The binder covers a patch of a bacterial glycosyltransferase family 2 protein made of an exposed strand, the loop that follows it, and the helices on either side. The patch is rich in glutamates, with basic side chains and a tyrosine along the strand. The binder is an antibody Fv with a heavy chain (HC) and a light chain (LC). All structures and outcomes here are computational predictions, and none is a laboratory measurement.

Target: MTEQHPLVSIVIPCYNHAQFVQETIQSVIDQDYENIELIIIDDGSKDNSVEVIQEMIPACEERFVRFEFRYRPNKGLCATLNEALEWCEGEYFSPIASDDILISHKTRKQVCL

Starting design: VH: EVQLVESGGGLVKPGGSLKLSCTASGFRFSKEEMSWVRQTPEKRLEWVAFISGSSREIYYPDTVKGRFTISRDNAENTLYLQMSSLKSEDTAIYYCARGIYTPFQYWGLGTTLTVSS VL: DIQMTQSPSSLSASLGGRVTITCKASQDVSNFLAWYQHKPGKGPRLLIHYAKLLAPGIPSRFSGSGSGRDYSFSISNLEPEDVATYYCLQLYSDLSFGAGTKLELK

The two are predicted to dock like this:
């Protein structure tokens, strides 16, 4: 239990970002804030996004207090974010685009006590 | 370890009713989508019911819609299938199965329903 | 309603050999396809998901390929424990299974 540190929910919606999504995931793994749950939802990618995300699953399961990866037919970004929000249990919610990178202390600053 | 244990199968006459149970352990049951899948005597597999963790989404194929009801008790970690108006075509081994995203990675051993006069 | 046509319905092969099973969908299922092994008295075992990804703990002698409507599953270096019935499942819409393929060793 990470006492005194609220849970942060990070969400990565993914669509056709096979070239970038591993770096995005790694940047969440590399956050200096420990108490993170992560959900990745592939919104029906036509490239090999699902395959490259699958390669990261062991690292995500080790790093995060709770982790899930989903893939399903395309429903659009709004539906994907709403689906992720229903999964989230954190006090803070942080969506990140599958081609974006977080610097290592960003999560800690967003929670700031 | 994940375990799924079905029970409640038996012999029923056509038109009868039966309720199957599936007890779950080793995971956060209330957070997982659950399904019933059956294997017919012809060795075909058929999906027969789906329920989300909160029971807000429930789906059936047309072959059982109106006759079968899936439900869950998250406090007891138990999945149910209430079957009514049973037909000989419902004779099968019934499995409970977990998940959709790593699809049906965990299954029980099954419980047998026989519908015969 | 998506129909899955699985072939062959049965096959027989030698230890150490290779077999291939196919599934054809009545419409594009966009790699939302899984392969299962089923032995009597046990629940089915997931082998392949998303057409070509190995499930956890599954050895690489199992493989899947295909896209669109046409999918294949192969076992190389056949072992005695591979005697089973194999099924494809589409998960694109209203889940449906292929009819199954019974594998026996010569």
């Amino acid at each position: 239990m990470t006492e005194q540190h609220p849970l942060v929910s990070i969400v990565i919606p993914c669509y056709n970002h096979a070239q970038f999504v591993q770096e995005t995931i790694q940047s969440v793994i590399d956050q200096d804030y420990e108490n993170i749950e992560l959900i990745i939802i592939d919104d029906g990618s036509k490239d090999n996004s699902v395959e490259v995300i699958q390669e990261m699953i062991p690292a995500c399961e080790e790093r995060f207090v709770r982790f899930e990866f989903r893939y399903r037919p395309n429903k659009g970004l709004c539906a994907t974010l709403n689906e992720a929000l229903e999964w989230c249990e954190g006090e803070y919610f942080s969506p990140i685009a599958s081609d974006d990178i977080l610097i290592s202390h960003k999560t800690r600053k967003q929670v700031c006590l | 370890e994940v375990q799924l244990v079905e029970s409640g199968g038996g012999l029923v006459k056509p038109g009868g009713s039966l309720k199957l149970s599936c007890t779950a352990s080793g995971f956060r049951f209330s957070k997982e989508e659950m399904s019933w899948v059956r294997q017919t005597p012809e060795k075909r597999l058929e999906w027969v019911a789906f329920i989300s963790g909160s029971s807000r989404e429930i789906y059936y194929p047309d072959t059982v819609k109106g006759r079968f009801t899936i439900s869950r008790d998250n406090a007891e970690n138990t999945l149910y299938l209430q079957m009514s108006s049973l037909k000989s075509e419902d004779t099968a081994i019934y499995y409970c199965a977990r998940g959709i995203y790593t699809p049906f990675q965990y299954w029980g051993l099954g419980t047998t329903l026989t519908v015969s006069s | 309603d998506i129909q899955m046509t699985q072939s062959p319905s049965s096959l027989s092969a030698s230890l150490g050999g290779r077999v291939t099973i196919t599934c054809k969908a009545s419409q594009d299922v966009s790699n939302f396809l899984a392969w299962y092994q089923h032995k009597p008295g046990k629940g089915p075992r997931l082998l392949i998901h998303y057409a070509k990804l190995l499930a956890p703990g599954i050895p690489s002698r199992f493989s899947g390929s295909g896209s669109g409507r046409d999918y294949s599953f192969s076992i190389s270096n056949l072992e005695p424990e591979d005697v089973a019935t194999y099924y494809c499942l589409q998960l694109y819409s209203d889940l449906s299974f292929g009819a199954g393929t019974k594998l026996e060793l010569k």

Numbering runs sequentially along each chain rather than by an antibody scheme. Binder residues carry HC or LC, and residues without a prefix belong to the target. At the start, the light chain sits over Y71, R72, P73 and the helix bearing V50, E51 and Q54. The heavy chain reaches from R70 to E83, E86 and E89. Each step is made on the template, meaning the best design so far, and compared with it.

Step 1 combines HC K31Y and HC Y101F, and the predicted effect on binding is a large reduction. In the template, HC K31 in CDR-H1 forms a salt bridge with E89, while HC Y101 in CDR-H3 lies against R70 and hydrogen bonds to E83 and, through backbone, to Y71. The edits remove a positive charge and a hydroxyl that both face acidic residues. The variant cannot be placed reliably on the target, and the loss cannot be assigned to either edit.

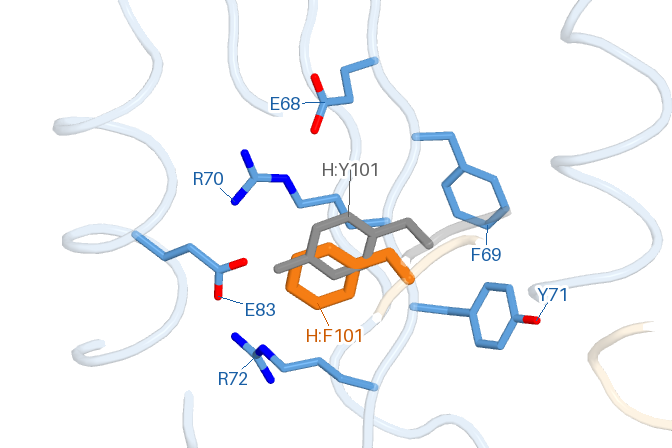
HC Y101F near R70, Y71 and E83, with the old side chain in gray, the new one in orange and target residues in blue. These views use one predicted model apiece and draw its polar contacts as dashes; the description keeps to bonds found in a majority of the models.

Step 2 is LC F32E, and with it the binder is predicted to be far weaker than the template. The CDR-L1 phenylalanine rests on Y71, R72 and P73, whereas the glutamate variant has no dependable binding mode. A carboxylate probably cannot replace the broad face of a ring here, even with an arginine nearby.

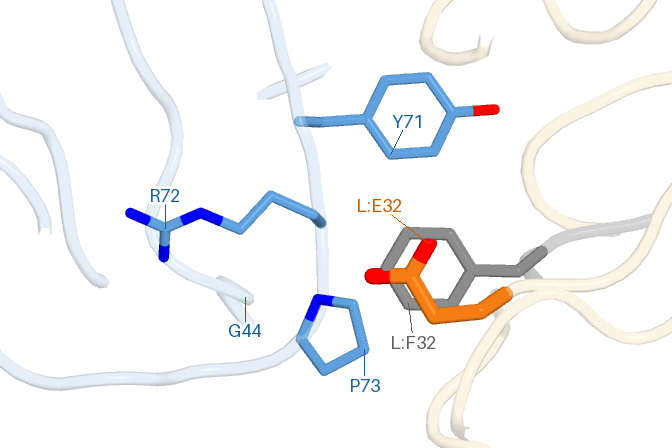
LC F32E beside Y71, R72 and P73.

Step 3 pairs HC T102Q with LC F32Y, and the computed consequence for complex formation is a gain. LC Y32 keeps the ring against Y71, R72 and P73 and adds a hydrogen bond to the R72 backbone. In CDR-H3, HC T102 has no consistent contact, and the glutamine only grazes F69. The new hydroxyl is the more visible explanation, but neither edit is tested alone. Both enter the template.

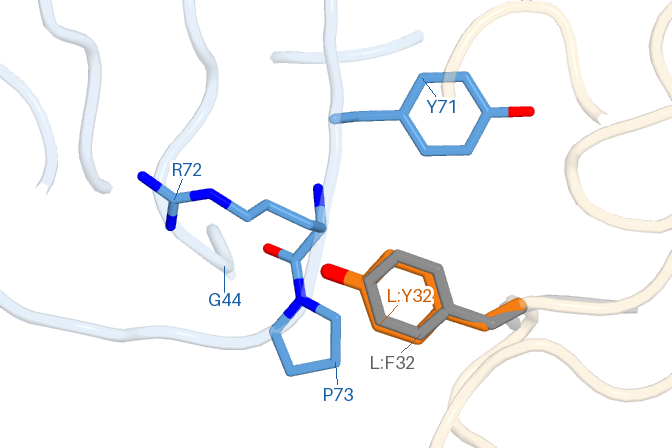
LC F32Y with G44, Y71, R72 and P73.

Step 4 is LC Y32R, whose affinity is estimated to be far lower than the template's. The tyrosine's packing and backbone hydrogen bond give way to a complex that cannot be modelled with confidence. Arginine would bring positive charge close to R72, but glutamate also does badly here, so loss of the ring is the simpler inference.

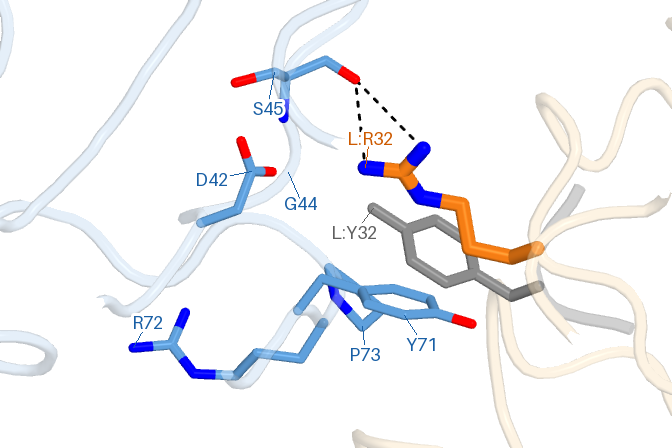
LC Y32R among G44, S45, Y71, R72 and P73.

Step 5, HC E32Y, leaves predicted affinity about as it is. The CDR-H1 glutamate sits close to the like-charged E68, and tyrosine instead packs against that residue and hydrogen bonds to it. HC K31 and HC Q102 pick up contacts with R70, and HC P103 with Y71, while HC Y101 loses its bond to E83. The apparently better chemistry brings no net benefit, and the template is unchanged.

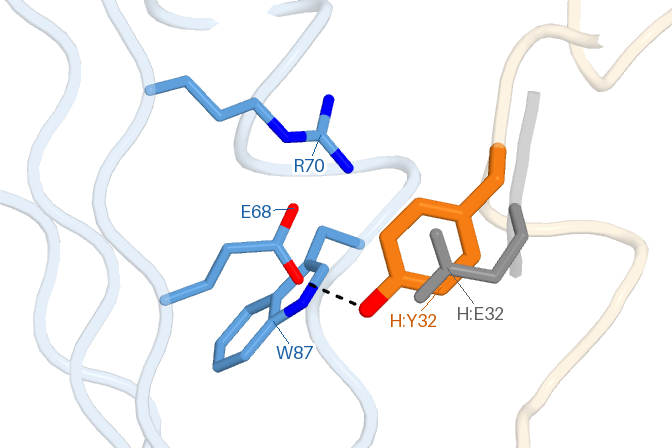
HC E32Y near E68, R70 and W87.

Step 6 introduces HC S52Q and LC L53R, giving a modelled affinity that is severely compromised. HC S52 in CDR-H2 has no stable partner, and the glutamine reaches E86 with a hydrogen bond. In CDR-L2, the arginine keeps the leucine's packing on Q54 and hydrogen bonds to it too, although neighbouring LC K52 stops packing against E51. These contacts do not account for so large a drop, and neither edit can be singled out.

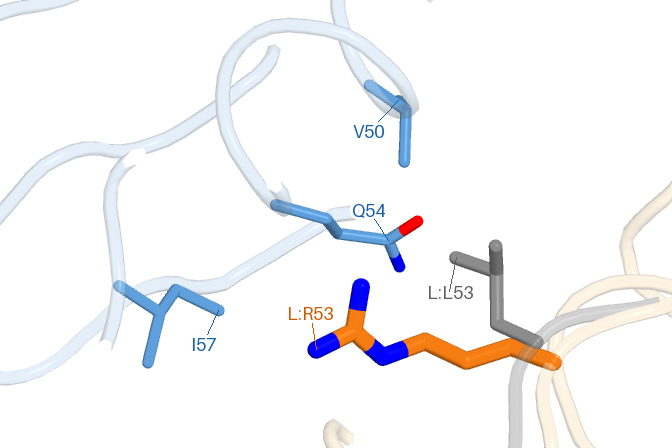
LC L53R beside V50, Q54 and I57.

Step 7 is HC E32Q, and its predicted effect on binding is an improvement. An amide of nearly the same size as the carboxylate turns the repulsion with E68 into a hydrogen bond. HC Y101 trades its bond to E83 for one to K75 and pairs backbone to backbone with Y71, while LC L53 gains packing on E51. Tyrosine also removes the charge and bonds to E68, so glutamine's advantage probably lies in doing so with a slimmer, flexible side chain. The edit joins the template.

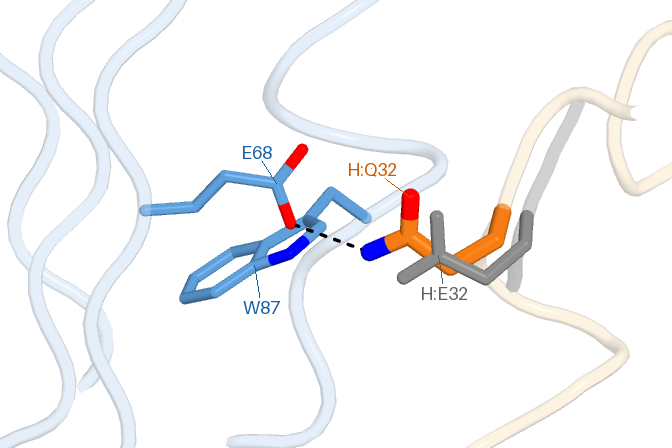
HC E32Q with E68 and W87.

Step 8 is HC Q32H, which is expected to make the binder weaker than the template. Histidine only brushes E68, where glutamine forms a hydrogen bond. HC Y101 returns to E83, giving up K75 and the backbone pairing with Y71, and HC R28 no longer packs on R66. The shorter, stiffer side chain seems less able to present a donor to E68.

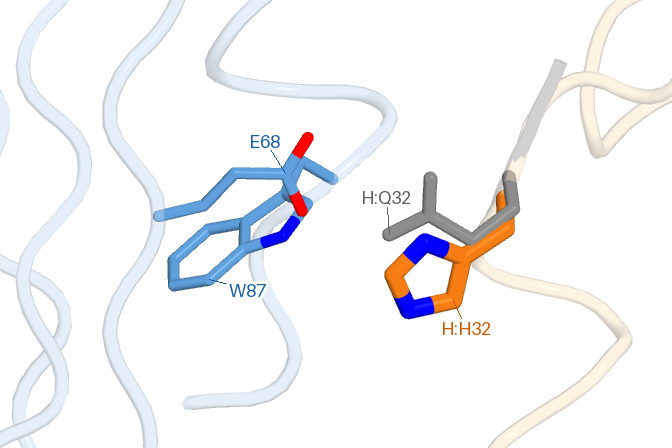
HC Q32H next to E68 and W87.

Step 9 combines HC S54Y and LC Y32A, and the predicted consequence is a large loss. HC S54 in CDR-H2 hydrogen bonds to E86 in the template, and LC Y32 covers Y71, R72 and P73. With the serine enlarged and the ring cut back to a methyl group, no reliable complex emerges. This agrees with the other replacements of the LC ring, though the heavy-chain edit may contribute.

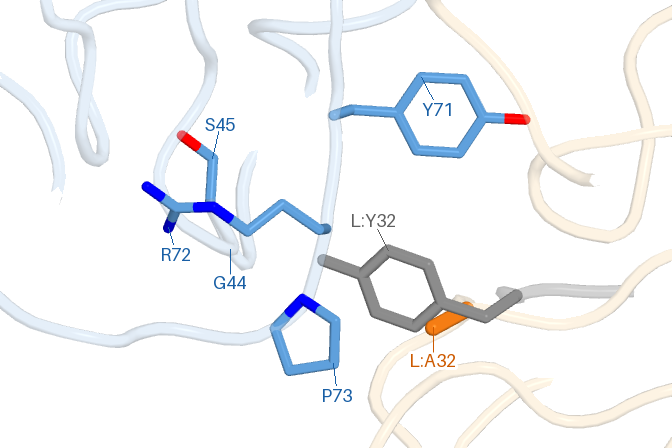
LC Y32A near Y71, R72 and P73.

Step 10 is HC R28Y, with an estimated affinity below the template's. The CDR-H1 arginine packs against R66 and E89 and forms a salt bridge with E89, at the price of lying near R66's positive charge. Tyrosine retains only the packing on R66. Losing touch with E89 appears to cost more than relieving the repulsion returns.

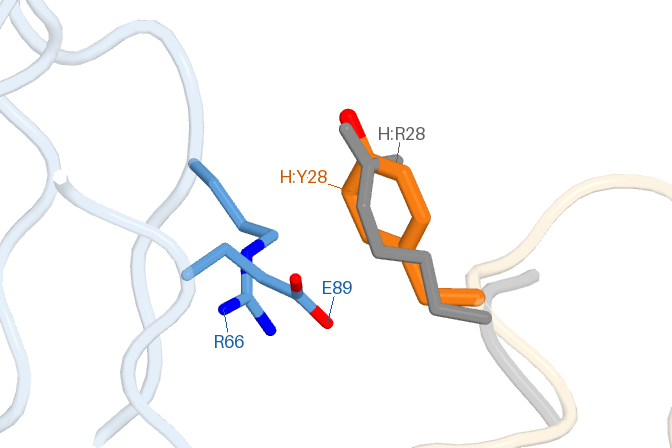
HC R28Y with R66 and E89.

Step 11, HC E33L, weakens predicted affinity. This CDR-H1 glutamate forms a salt bridge with R70 while lying close to the acidic E68 and E83. Leucine merely packs on R70, and the variant also loses the template's HC Q102 hydrogen bond to E68 and LC L53 packing on E51. The salt bridge seems worth its unfavourable neighbours.

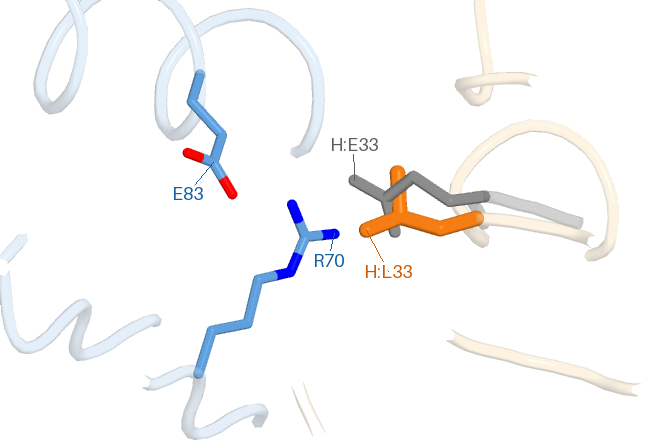
HC E33L beside R70 and E83.

Step 12 introduces HC G53E, and modelled affinity is compromised. The CDR-H2 glycine makes no lasting contact. Glutamate gains a salt bridge with R70 but approaches the like-charged E86, and HC Y101 loses its K75 bond and its backbone pairing with Y71. Since HC E33 already engages R70, another acid may add more crowding and repulsion than attraction.

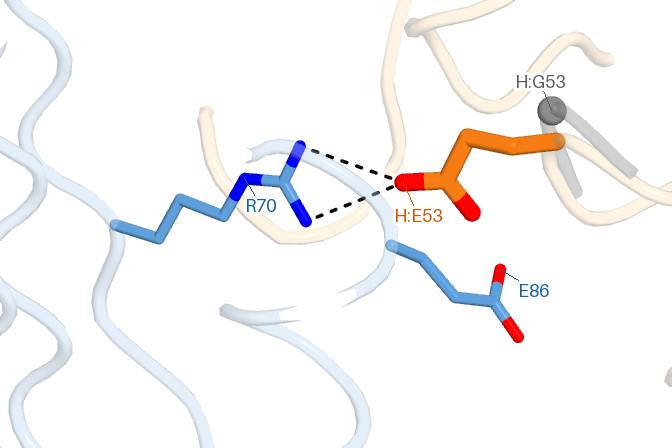
HC G53E with R70 and E86.

Step 13 pairs LC K52R with LC Y92W, and together they do essentially nothing to predicted binding. In CDR-L2, arginine keeps the lysine's salt bridge with E51, though not its packing. In CDR-L3, tryptophan rests on P73 as the tyrosine does. Each swap preserves the main chemistry of its position, which may explain the tolerance. Neither is carried forward.

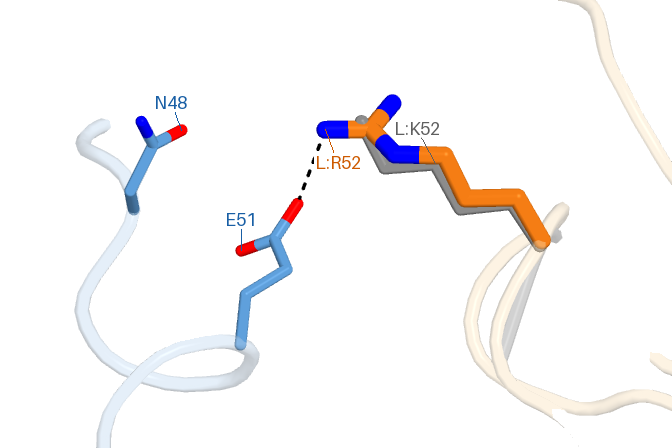
LC K52R near N48 and E51.

Step 14 is HC K31F with HC S54N, and the binder is predicted to be much weaker than the template. HC K31 now hydrogen bonds to the E86 backbone and packs on W87 and E89, whereas phenylalanine only lies against R66 and E89. Asparagine scarcely reaches E86, to which the serine bonds. HC Q102 gains a bond to the F69 backbone, but HC Q32 loses E68 and HC R28 comes away from R66. The loss of polar anchors is a plausible cause, without either edit being isolated.

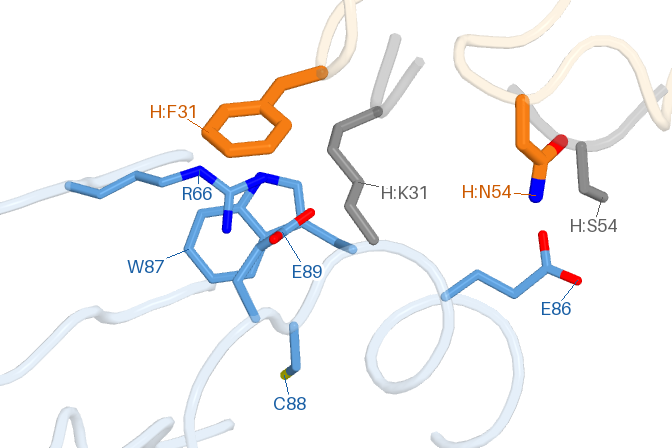
HC K31F and HC S54N with R66, E86, W87 and E89.

Step 15 is HC R28S, and the computed consequence is little or no difference. Serine gives up the arginine's packing and salt bridge, but hydrogen bonds to E89 and avoids the repulsion with R66. Taken with the tyrosine result, this suggests that a polar contact with E89 matters more than positive charge itself. The template keeps arginine.

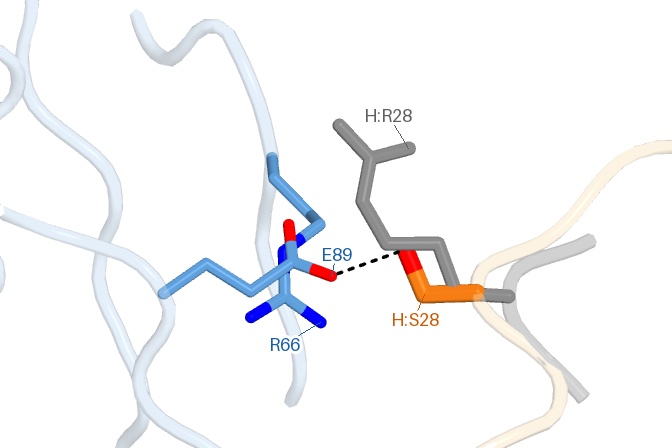
HC R28S beside R66 and E89.

Step 16 is LC L53Y, whose affinity is estimated to be lower than the template's. Tyrosine packs on E51 and Q54 just as leucine does, and the differences appear in the heavy chain. HC Y101 regains E83, while HC R28 loses packing on R66, HC K31 loses W87 and HC Q32 loses its bond to E68. The larger ring may shift how the whole Fv sits, as the local contacts do not explain the decline.

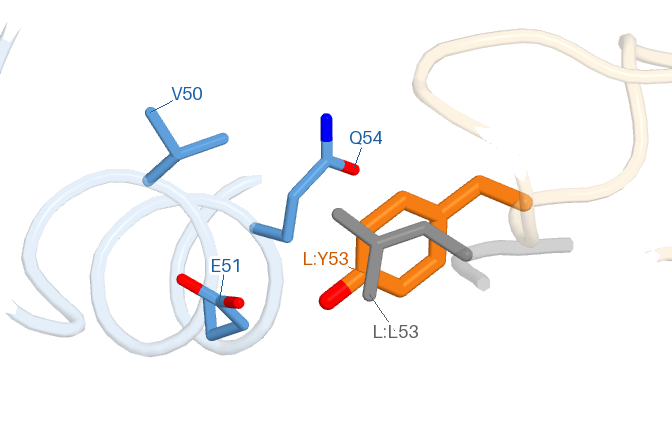
LC L53Y with V50, E51 and Q54.

The best design overall is the step 7 template, carrying HC E32Q, HC T102Q and LC F32Y. It is predicted to bind far better than the starting design, with moderate confidence in the modelled interface.

Final design: VH: EVQLVESGGGLVKPGGSLKLSCTASGFRFSKQEMSWVRQTPEKRLEWVAFISGSSREIYYPDTVKGRFTISRDNAENTLYLQMSSLKSEDTAIYYCARGIYQPFQYWGLGTTLTVSS VL: DIQMTQSPSSLSASLGGRVTITCKASQDVSNYLAWYQHKPGKGPRLLIHYAKLLAPGIPSRFSGSGSGRDYSFSISNLEPEDVATYYCLQLYSDLSFGAGTKLELK

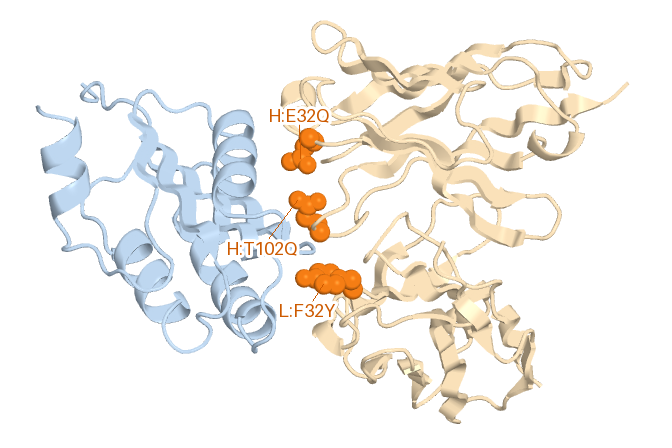
The whole final complex, with the target in pale blue, the binder in pale orange and side chains that differ from the start as orange spheres.

The predictions favor a binder centred on R70 to P73. LC position 32 needs an aromatic ring, with tyrosine in the best design adding a bond to the R72 backbone. LC H49, LC Y50 and an aromatic at LC 92 complete the cover of Y71 and P73, while HC Y101 packs on R70 and R72 and bonds to Y71 and K75. On the helix, the favored arrangement is a basic residue at LC 52 for E51, with leucine at LC 53.

Across the acidic side, the predictions favor hydrogen-bond donors: glutamine at HC 32 facing E68, joined by HC Q102, and arginine or serine at HC 28 facing E89. HC K31 and HC S54 are best left on E86, although the evidence comes only from paired edits. Acids suit positions with a basic partner of their own, as HC E33 has in R70 and HC E57 in K75. The things to avoid are a charged or tiny residue at LC 32, an acid at HC 32 or HC 53, and aromatic replacements at HC 28, LC 53 and possibly HC 31.